# Fitting a nanobody to FAD synthetase

Binding a protein surface means paying for the water it loses: buried polar groups need new partners, and nonpolar groups need a close fit. Our site poses both problems, mixing β-strands, hydrophobic side chains and charged helical residues. It belongs to FAD synthetase from an unclassified Parcubacteria group organism. Everything said here about structure and binding comes from computational prediction, not measurement.

Target sequence, possibly a single domain: MISRPPNKVTVQRQPYQTHVVAAGVFDGLHDGHRYYLRAAKRLGDVLTVIVARGQTVQVIKNKTPRYSEKQRRAAVARFPDVDYAVLGNRLSAARPEHRFALLLQLKPDVICLGYDQPVKTPALRRFLNTHGLRTTRIVRARKAPIDKKP

Starting nanobody, 124 residues: QVQLVESVGGLVQPGDSLRLSCAASGPNFDSYSMAWFRQVPGKEREFVSHIGNKILKSYADSVEGRFTISRDSAKRTVYLQMNTLAPEDTAAYYCAALGRSIAGEPDPDEVDSWGQGTLVTVSS

The predicted pose of the binder on its target:
């Protein structure tokens, strides 16, 4: 498969606020997602959420989401705790770590991983360190402890 | 709904600069993300730049480093400073208002309100 170049949009961050980045597929929002995003927002002043593209989910998780990436981003964008919702970079199967490339542009102070995200923290730490984000904190959110109803 | 009015564009030479402005009327300017799109006849509108109400800006690769988006809440105005213009920048430029949290590379169908458009011509 010939990969397409990533859709390259340069995102710029302004100084003086703690920037938190969270990420996920968000395919059919539920109370676990609300718990996660609320927890992420409490870590800083501005929460940006990266919503995975449909192709990314197919490439990395071998699944087709129920909802389109635009639908999933729109749903996430309506949460009060979410300051920005962005689509992730387009990826190829050959370069699955490309989903991390957007982090270089967002320059987060904190990355909040979902409890079940399969991102290996040492690999993410090396990626950030190699690319000048040595002070970025990586935090993994807890699973919602009580109930899963809306 | 917010109403958007772009400044007059212009005819310029390659290498020139031009500043577009977009005046917003109506409620809640500070709650919108704002963007510029452009359209060459026969093509779809393409993303140029976005500015959020807080800390994020974004630019298409074709304009990054040459264009700067900014906003002024007191004047309820969004600006696009276009430097080092080239013939491929010739297009109708549209100001756009988006939902508060839409950022990065918005798609035209996510736009809540459009300006009327203003023509920028860079001679070849």
């Amino acid at each position: 498969m010939i990969s397409r170049p990533p859709n390259k949009v340069t995102v710029q961050r302004q100084p003086y606020q703690t920037h938190v980045v969270a990420a996920g597929v968000f395919d059919g929002l539920h109370d676990g997602h609300r718990y996660y995003l609320r927890a992420a927002k409490r870590l800083g002043d501005v929460l940006t959420v990266i919503v995975a593209r449909g192709q990314t989910v197919q490439v990395i998780k071998n699944k087709t989401p129920r909802y389109s990436e635009k639908q999933r981003r729109a749903a996430v964008a309506r949460f009060p705790d979410v300051d920005y919702a962005v689509l992730g970079n387009r990826l190829s199967a050959a370069r699955p770590e490309h989903r991390f490339a957007l982090l270089l542009q967002l320059k987060p102070d904190v990355i909040c991983l979902g409890y079940d995200q399969p991102v290996k923290t040492p690999a993410l730490r090396r990626f950030l360190n190699t690319h000048g984000l040595r002070t970025t904190r990586i935090v993994r959110a807890r699973k919602a402890p009580i109930d899963k109803k809306p | 709904q917010v109403q958007l009015v772009e400044s007059v564009g212009g005819l310029v030479q390659p290498g020139d600069s031009l500043r577009l402005s977009c005046a917003a009327s109506g409620p809640n300017f500070d709650s919108y993300s704002m963007a510029w799109f452009r359209q060459v006849p026969g093509k779809e509108r393409e993303f140029v730049s976005h500015i959020g109400n807080k800390i994020l800006k974004s630019y298409a690769d074709s304009v990054e480093g040459r264009f700067t988006i900014s906003r002024d809440s007191a004047k309820r105005t969004v600006y696009l400073q276009m430097n080092t213009l080239a013939p491929e920048d010739t297009a109708a430029y549209y100001c756009a208002a988006l939902g508060r949290s839409i950022a990065g590379e918005p798609d035209p169908d996510e736009v809540d309100s459009w300006g009327q458009g203003t023509l920028v011509t860079v001679s070849s």

Numbering is sequential along each chain, not by an antibody scheme. Initially, the binder's CDR2 runs alongside target residues T10 to Q14 and reaches Y84, while CDR3 meets target A85 and the helix bearing K70, R73 and A77. Each mutant is built from, and compared with, the best design so far, called the parent.

## 1. S101D

Modelling places S101D far below the parent. Binder S101, in CDR3, touches target A77, hydrogen-bonds to the backbone of A77, V82 and D83, and pairs its own backbone with A85. The mutant has no reliable pose. Aspartate plausibly suffers from bringing negative charge among carbonyl oxygens and near D83.

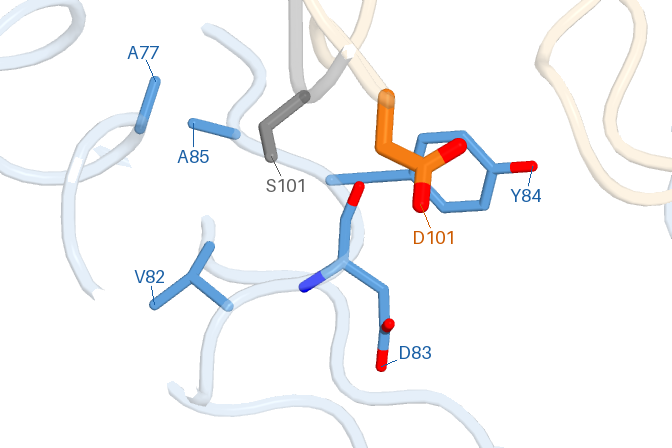
S101D laid onto the parent's pose near target A77 and V82–A85, with the old side chain gray, the new orange and target residues blue. The close-ups each come from a single predicted structure, whose polar contacts are dashed; the text counts only contacts that most of the models share.

## 2. S101F/P106Y

Compared with the parent, S101F/P106Y shows a loss of predicted affinity. In CDR3, F101 keeps only the contact with target A77, and Y106 loses proline's light touch on R73. Binder A103 no longer pairs with A85, and D109 loses its salt bridge to K70, although E105 gains one to R53. The ring at 101 may displace the loop, but we cannot separate the changes.

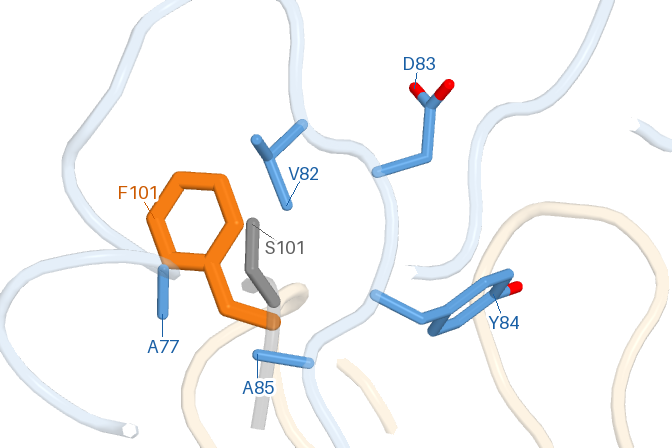
S101F with target A77 and V82–A85.

## 3. S101A/I102K

The predicted affinity of S101A/I102K sinks far below the parent's. A101 makes no lasting contact, and binder A103 loses its hydrogen bond to target R73. Like the isoleucine before it, K102 only grazes the target, but it brings positive charge near R73. Either that repulsion or the missing hydroxyl could be responsible.

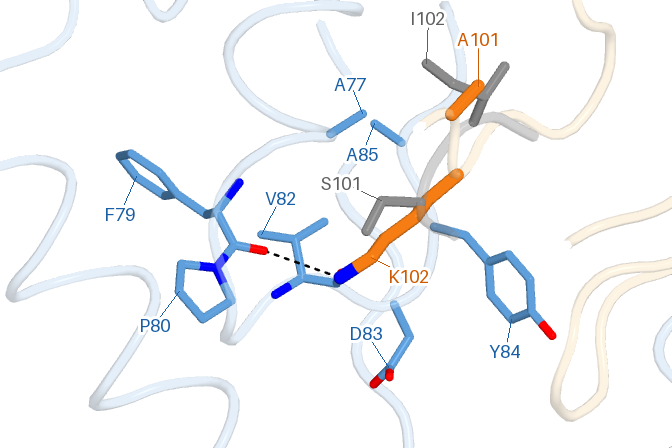
S101A/I102K, with the old binder laid onto the new pose, near target A77, F79, P80 and V82–A85.

## 4. K57A

K57A seems not to matter for predicted binding. Binder K57, in CDR2, pairs through its backbone with target Q12. Alanine only brushes T10 to Q12, while binder I55 gains contact with R13. The lysine side chain appears dispensable, but the parent stays.

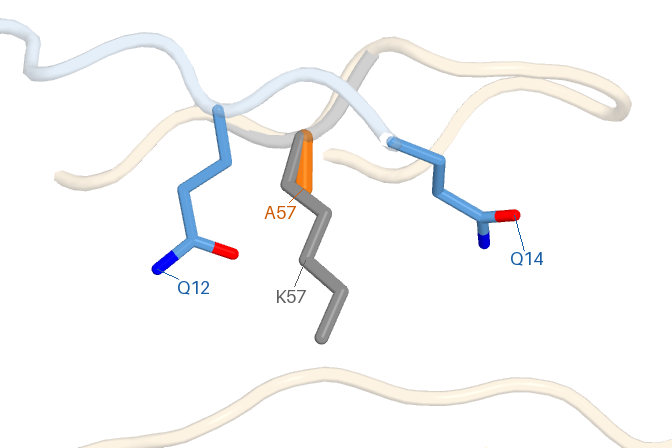
K57A with target Q12 and Q14.

## 5. Y59P

With Y59P, the binder is expected to hold the target far more loosely. Binder Y59 lies against target Q12 and pairs backbone to backbone with T10; the mutant finds no dependable placement. Proline lacks an amide hydrogen and restricts backbone shape, so it probably breaks the strand pairing.

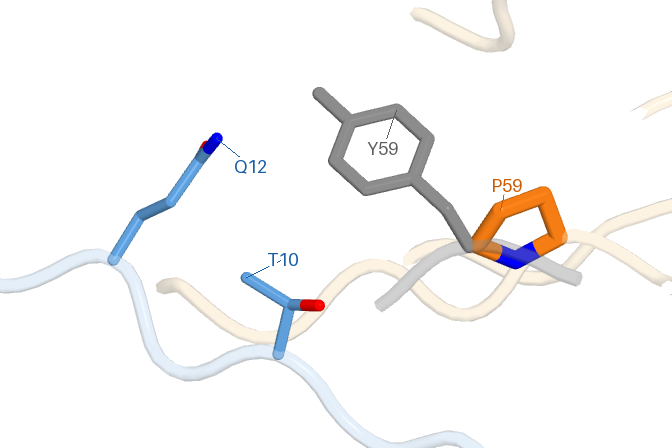
Y59P with target T10 and Q12.

## 6. S58N

The calculation puts S58N far below the parent. Binder S58 rests against target V11, and with asparagine the pose becomes uncertain. A polar amide may be poorly satisfied beside valine, though that one contact hardly explains so large a loss.

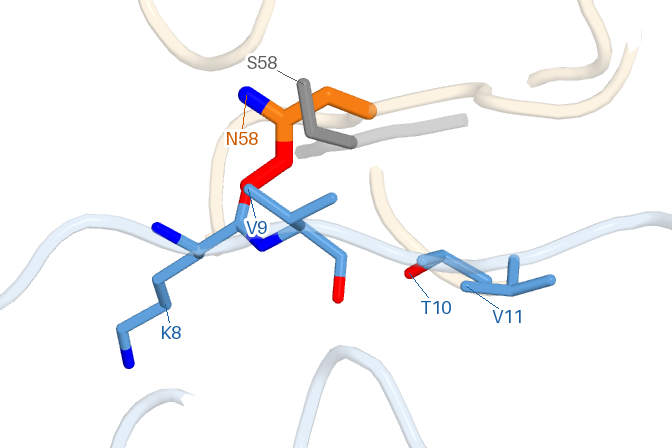
S58N with target K8–V11.

## 7. S31D

Relative to the parent, S31D shows a gain in predicted affinity. Position 31, in CDR1, has no persistent target contact as either residue. Binder K57 gains contact with target Q12, but the contacts do not explain the improvement. Long-range attraction to this basic surface is one possibility. S31D becomes the parent.

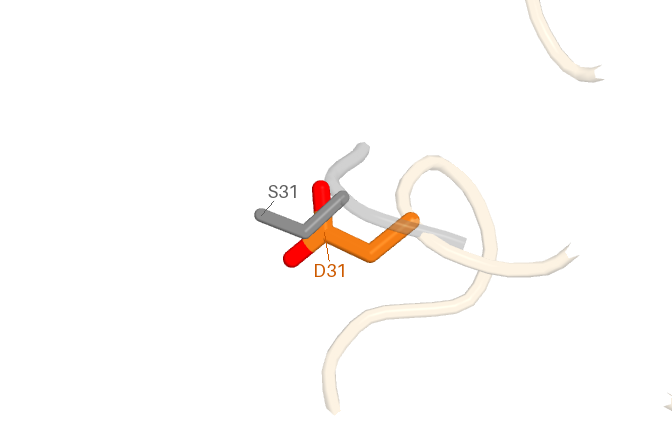
S31D, with no target residue close enough to draw.

## 8. L56N

The computed affinity of L56N falls far below the parent's. Binder L56, in CDR2, nestles against target V11, Y84 and L106, and the mutant cannot be placed with confidence. Asparagine is similar in size but polar, so this hydrophobic patch probably cannot repay the cost of stripping away its water.

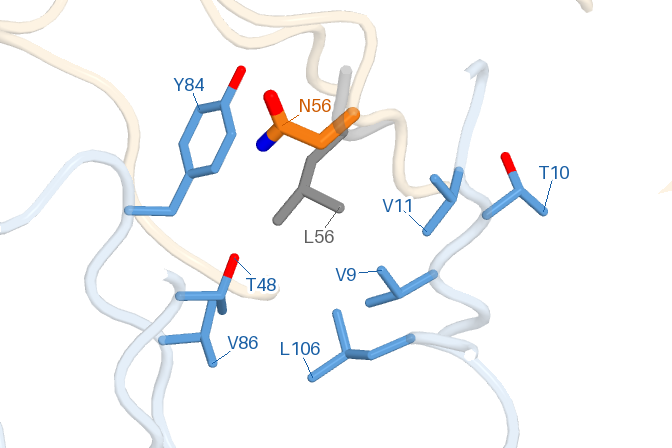
L56N laid onto the parent's pose near target V9–V11, T48, Y84, V86 and L106.

## 9. E105Y

E105Y seems to hurt predicted binding. In this parent, CDR3 residue E105 hydrogen-bonds to target N7 and forms a salt bridge with R90. Tyrosine lies against R4 and N7 but makes neither bond, suggesting that charge is worth more here than aromatic surface.

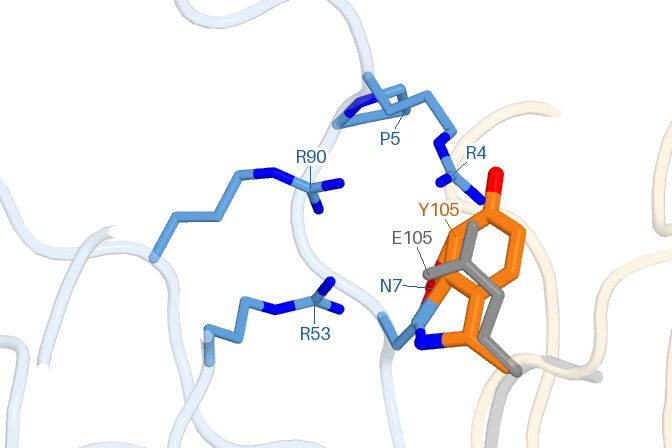
E105Y with target R4, P5, N7, R53 and R90.

## 10. S58Y/E105D

With S58Y/E105D, the binder is predicted to bind about as before. Binder S58 touches target V9 in this parent, and tyrosine keeps that contact, so bulk alone is unlikely to explain S58N. D105 trades the N7 hydrogen bond for salt bridges to R4 and R53 while retaining R90. Elsewhere, binder E64 loses its bridge to K8. The changes could be neutral or offset each other, and neither is kept.

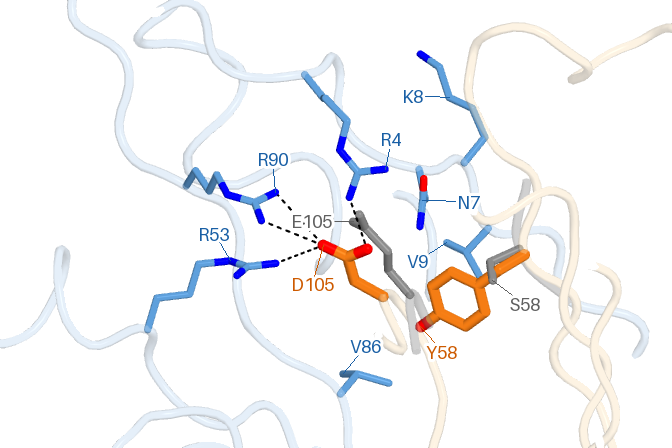
S58Y/E105D with target R4, N7–V9, R53, V86 and R90.

## 11. S101M

Prediction places S101M far below the parent. Serine's hydrogen bonds around target A77, V82 and D83 give way to no credible pose. Methionine is uncharged and flexible, so alongside aspartate and phenylalanine it suggests that space here is tight.

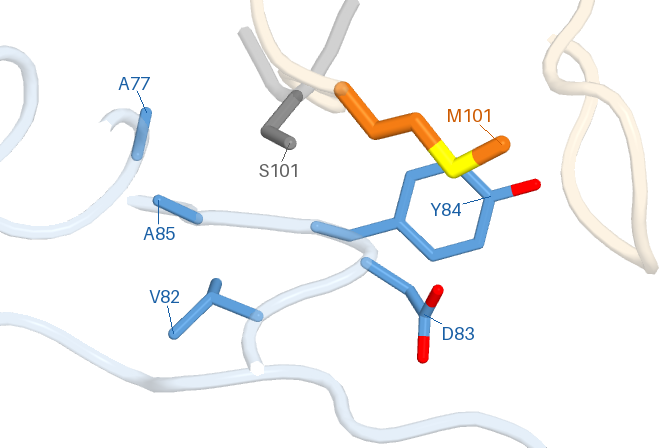
S101M with target A77 and V82–A85.

## 12. K57S/Y59N

Against the parent, K57S/Y59N shows a gain in modelled affinity. In this parent, binder 57 and 59 pair with target T10 and K8, two residues along from their partners in the starting model. Both backbone pairings survive, while lysine's contacts with Q12 disappear. No new bond explains the gain, though shedding positive charge might help, and neither change can take sole credit. Both join S31D in the parent.

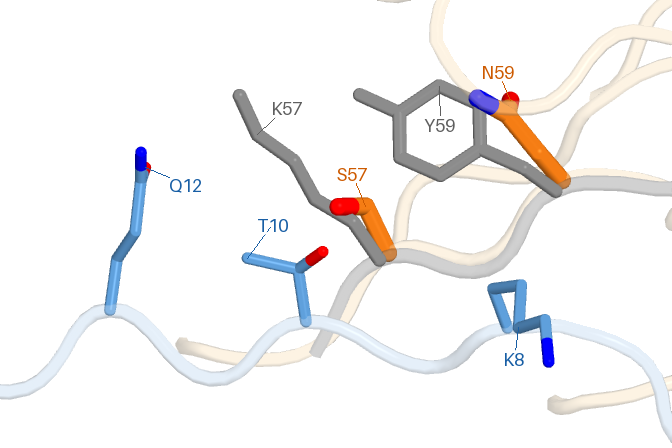
K57S/Y59N with target K8, T10 and Q12.

## 13. G52T/I55L

The expected affinity of G52T/I55L drops far below the parent's. In CDR2, G52 just reaches target Y84, while I55 fits against V11 to R13, H19 and V46 and makes backbone hydrogen bonds to Q12 and Y84. The mutant has no trustworthy pose. Threonine may crowd the loop, or leucine's different branching may spoil the fit.

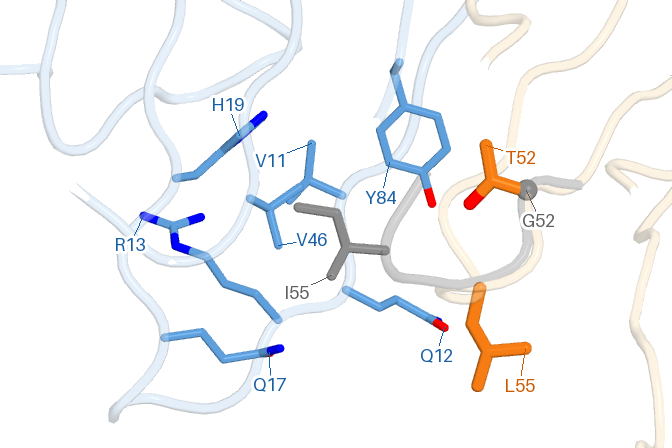
G52T/I55L laid onto the parent's pose near target V11–R13, Q17, H19, V46 and Y84.

## 14. I55Y/L56H

I55Y/L56H seems to hurt predicted binding severely. Binder I55 and L56 together cover target V11, H19, V46, Y84 and L106, and both hydrogen-bond to Y84 through their backbones. With the replacements, no convincing complex emerges. Flat, partly polar rings probably fit this patch poorly, though either could be the main cause.

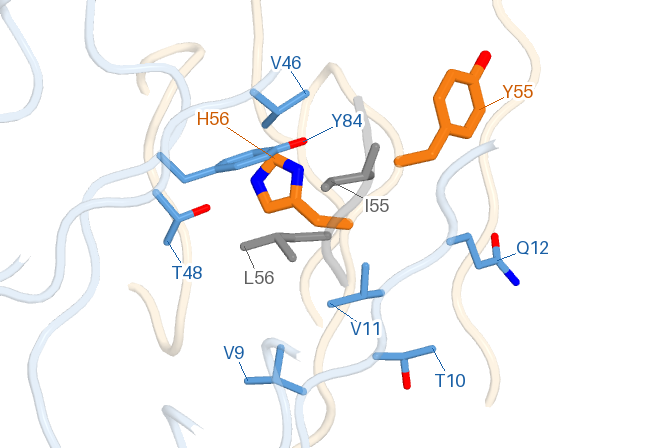
I55Y/L56H laid onto the parent's pose near target V9–Q12, V46, T48 and Y84.

## 15. S101A

With S101A, the binder is predicted to hold the target more tightly. Alanine gives up the hydroxyl's hydrogen bonds but keeps the backbone pairing with target A85 and sits against A77, V82 and Y84. Binder R100 gains a hydrogen bond to the F79 backbone, and E110 gains contact with K70. Small size thus appears more important than the hydroxyl. This casts suspicion on I102K in mutant 3, although that mutant had a different parent. S101A is kept.

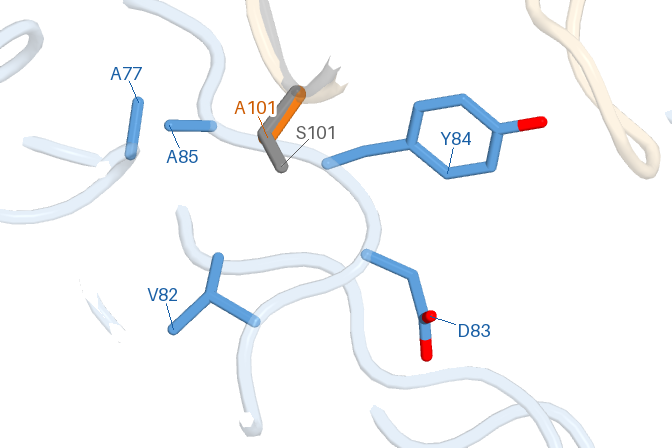
S101A with target A77 and V82–A85.

## What this target wants

The best design carries S31D/K57S/Y59N/S101A. Its predicted binding is far better than the starting nanobody's, and its interface is modelled with confidence.

Final sequence: QVQLVESVGGLVQPGDSLRLSCAASGPNFDDYSMAWFRQVPGKEREFVSHIGNKILSSNADSVEGRFTISRDSAKRTVYLQMNTLAPEDTAAYYCAALGRAIAGEPDPDEVDSWGQGTLVTVSS

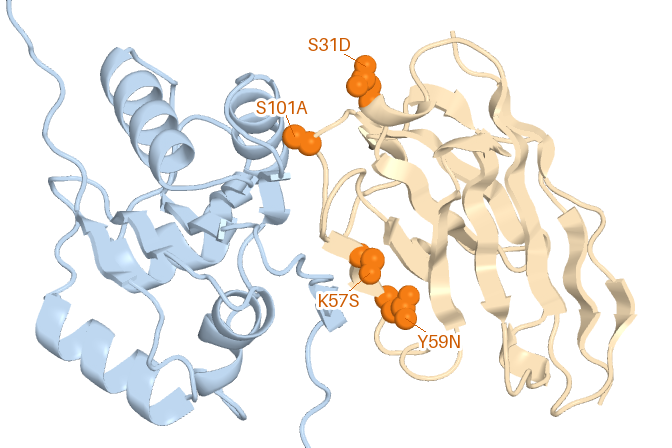
The final complex, with the target pale blue, the binder pale orange and side chains that differ from the start as orange spheres.

In CDR2, the predictions favor aliphatic I55 and L56 against the target patch around V11, V46, Y84 and L106, with binder K54 bridging to D83. Binder 57 and 59 need backbones able to pair with target T10 and K8, and small polar side chains serve well there.

In CDR3, they favor a small residue at 101, preferably alanine, which joins A103 in pairing with target A85, while binder R100 bonds to the backbone of A77, F79 and V82. Acidic binder residues suit the basic rim: 105 faces target R90, D107 and D109 face K70, and E110 faces R73. D31 is favored without direct contact.

The predictions argue against larger or charged residues at binder 101, asparagine at 56 or 58, proline at 59 and tyrosine at 105. Lysine at 102, threonine at 52, leucine or tyrosine at 55 and histidine at 56 are also suspect, though each appears only alongside another change.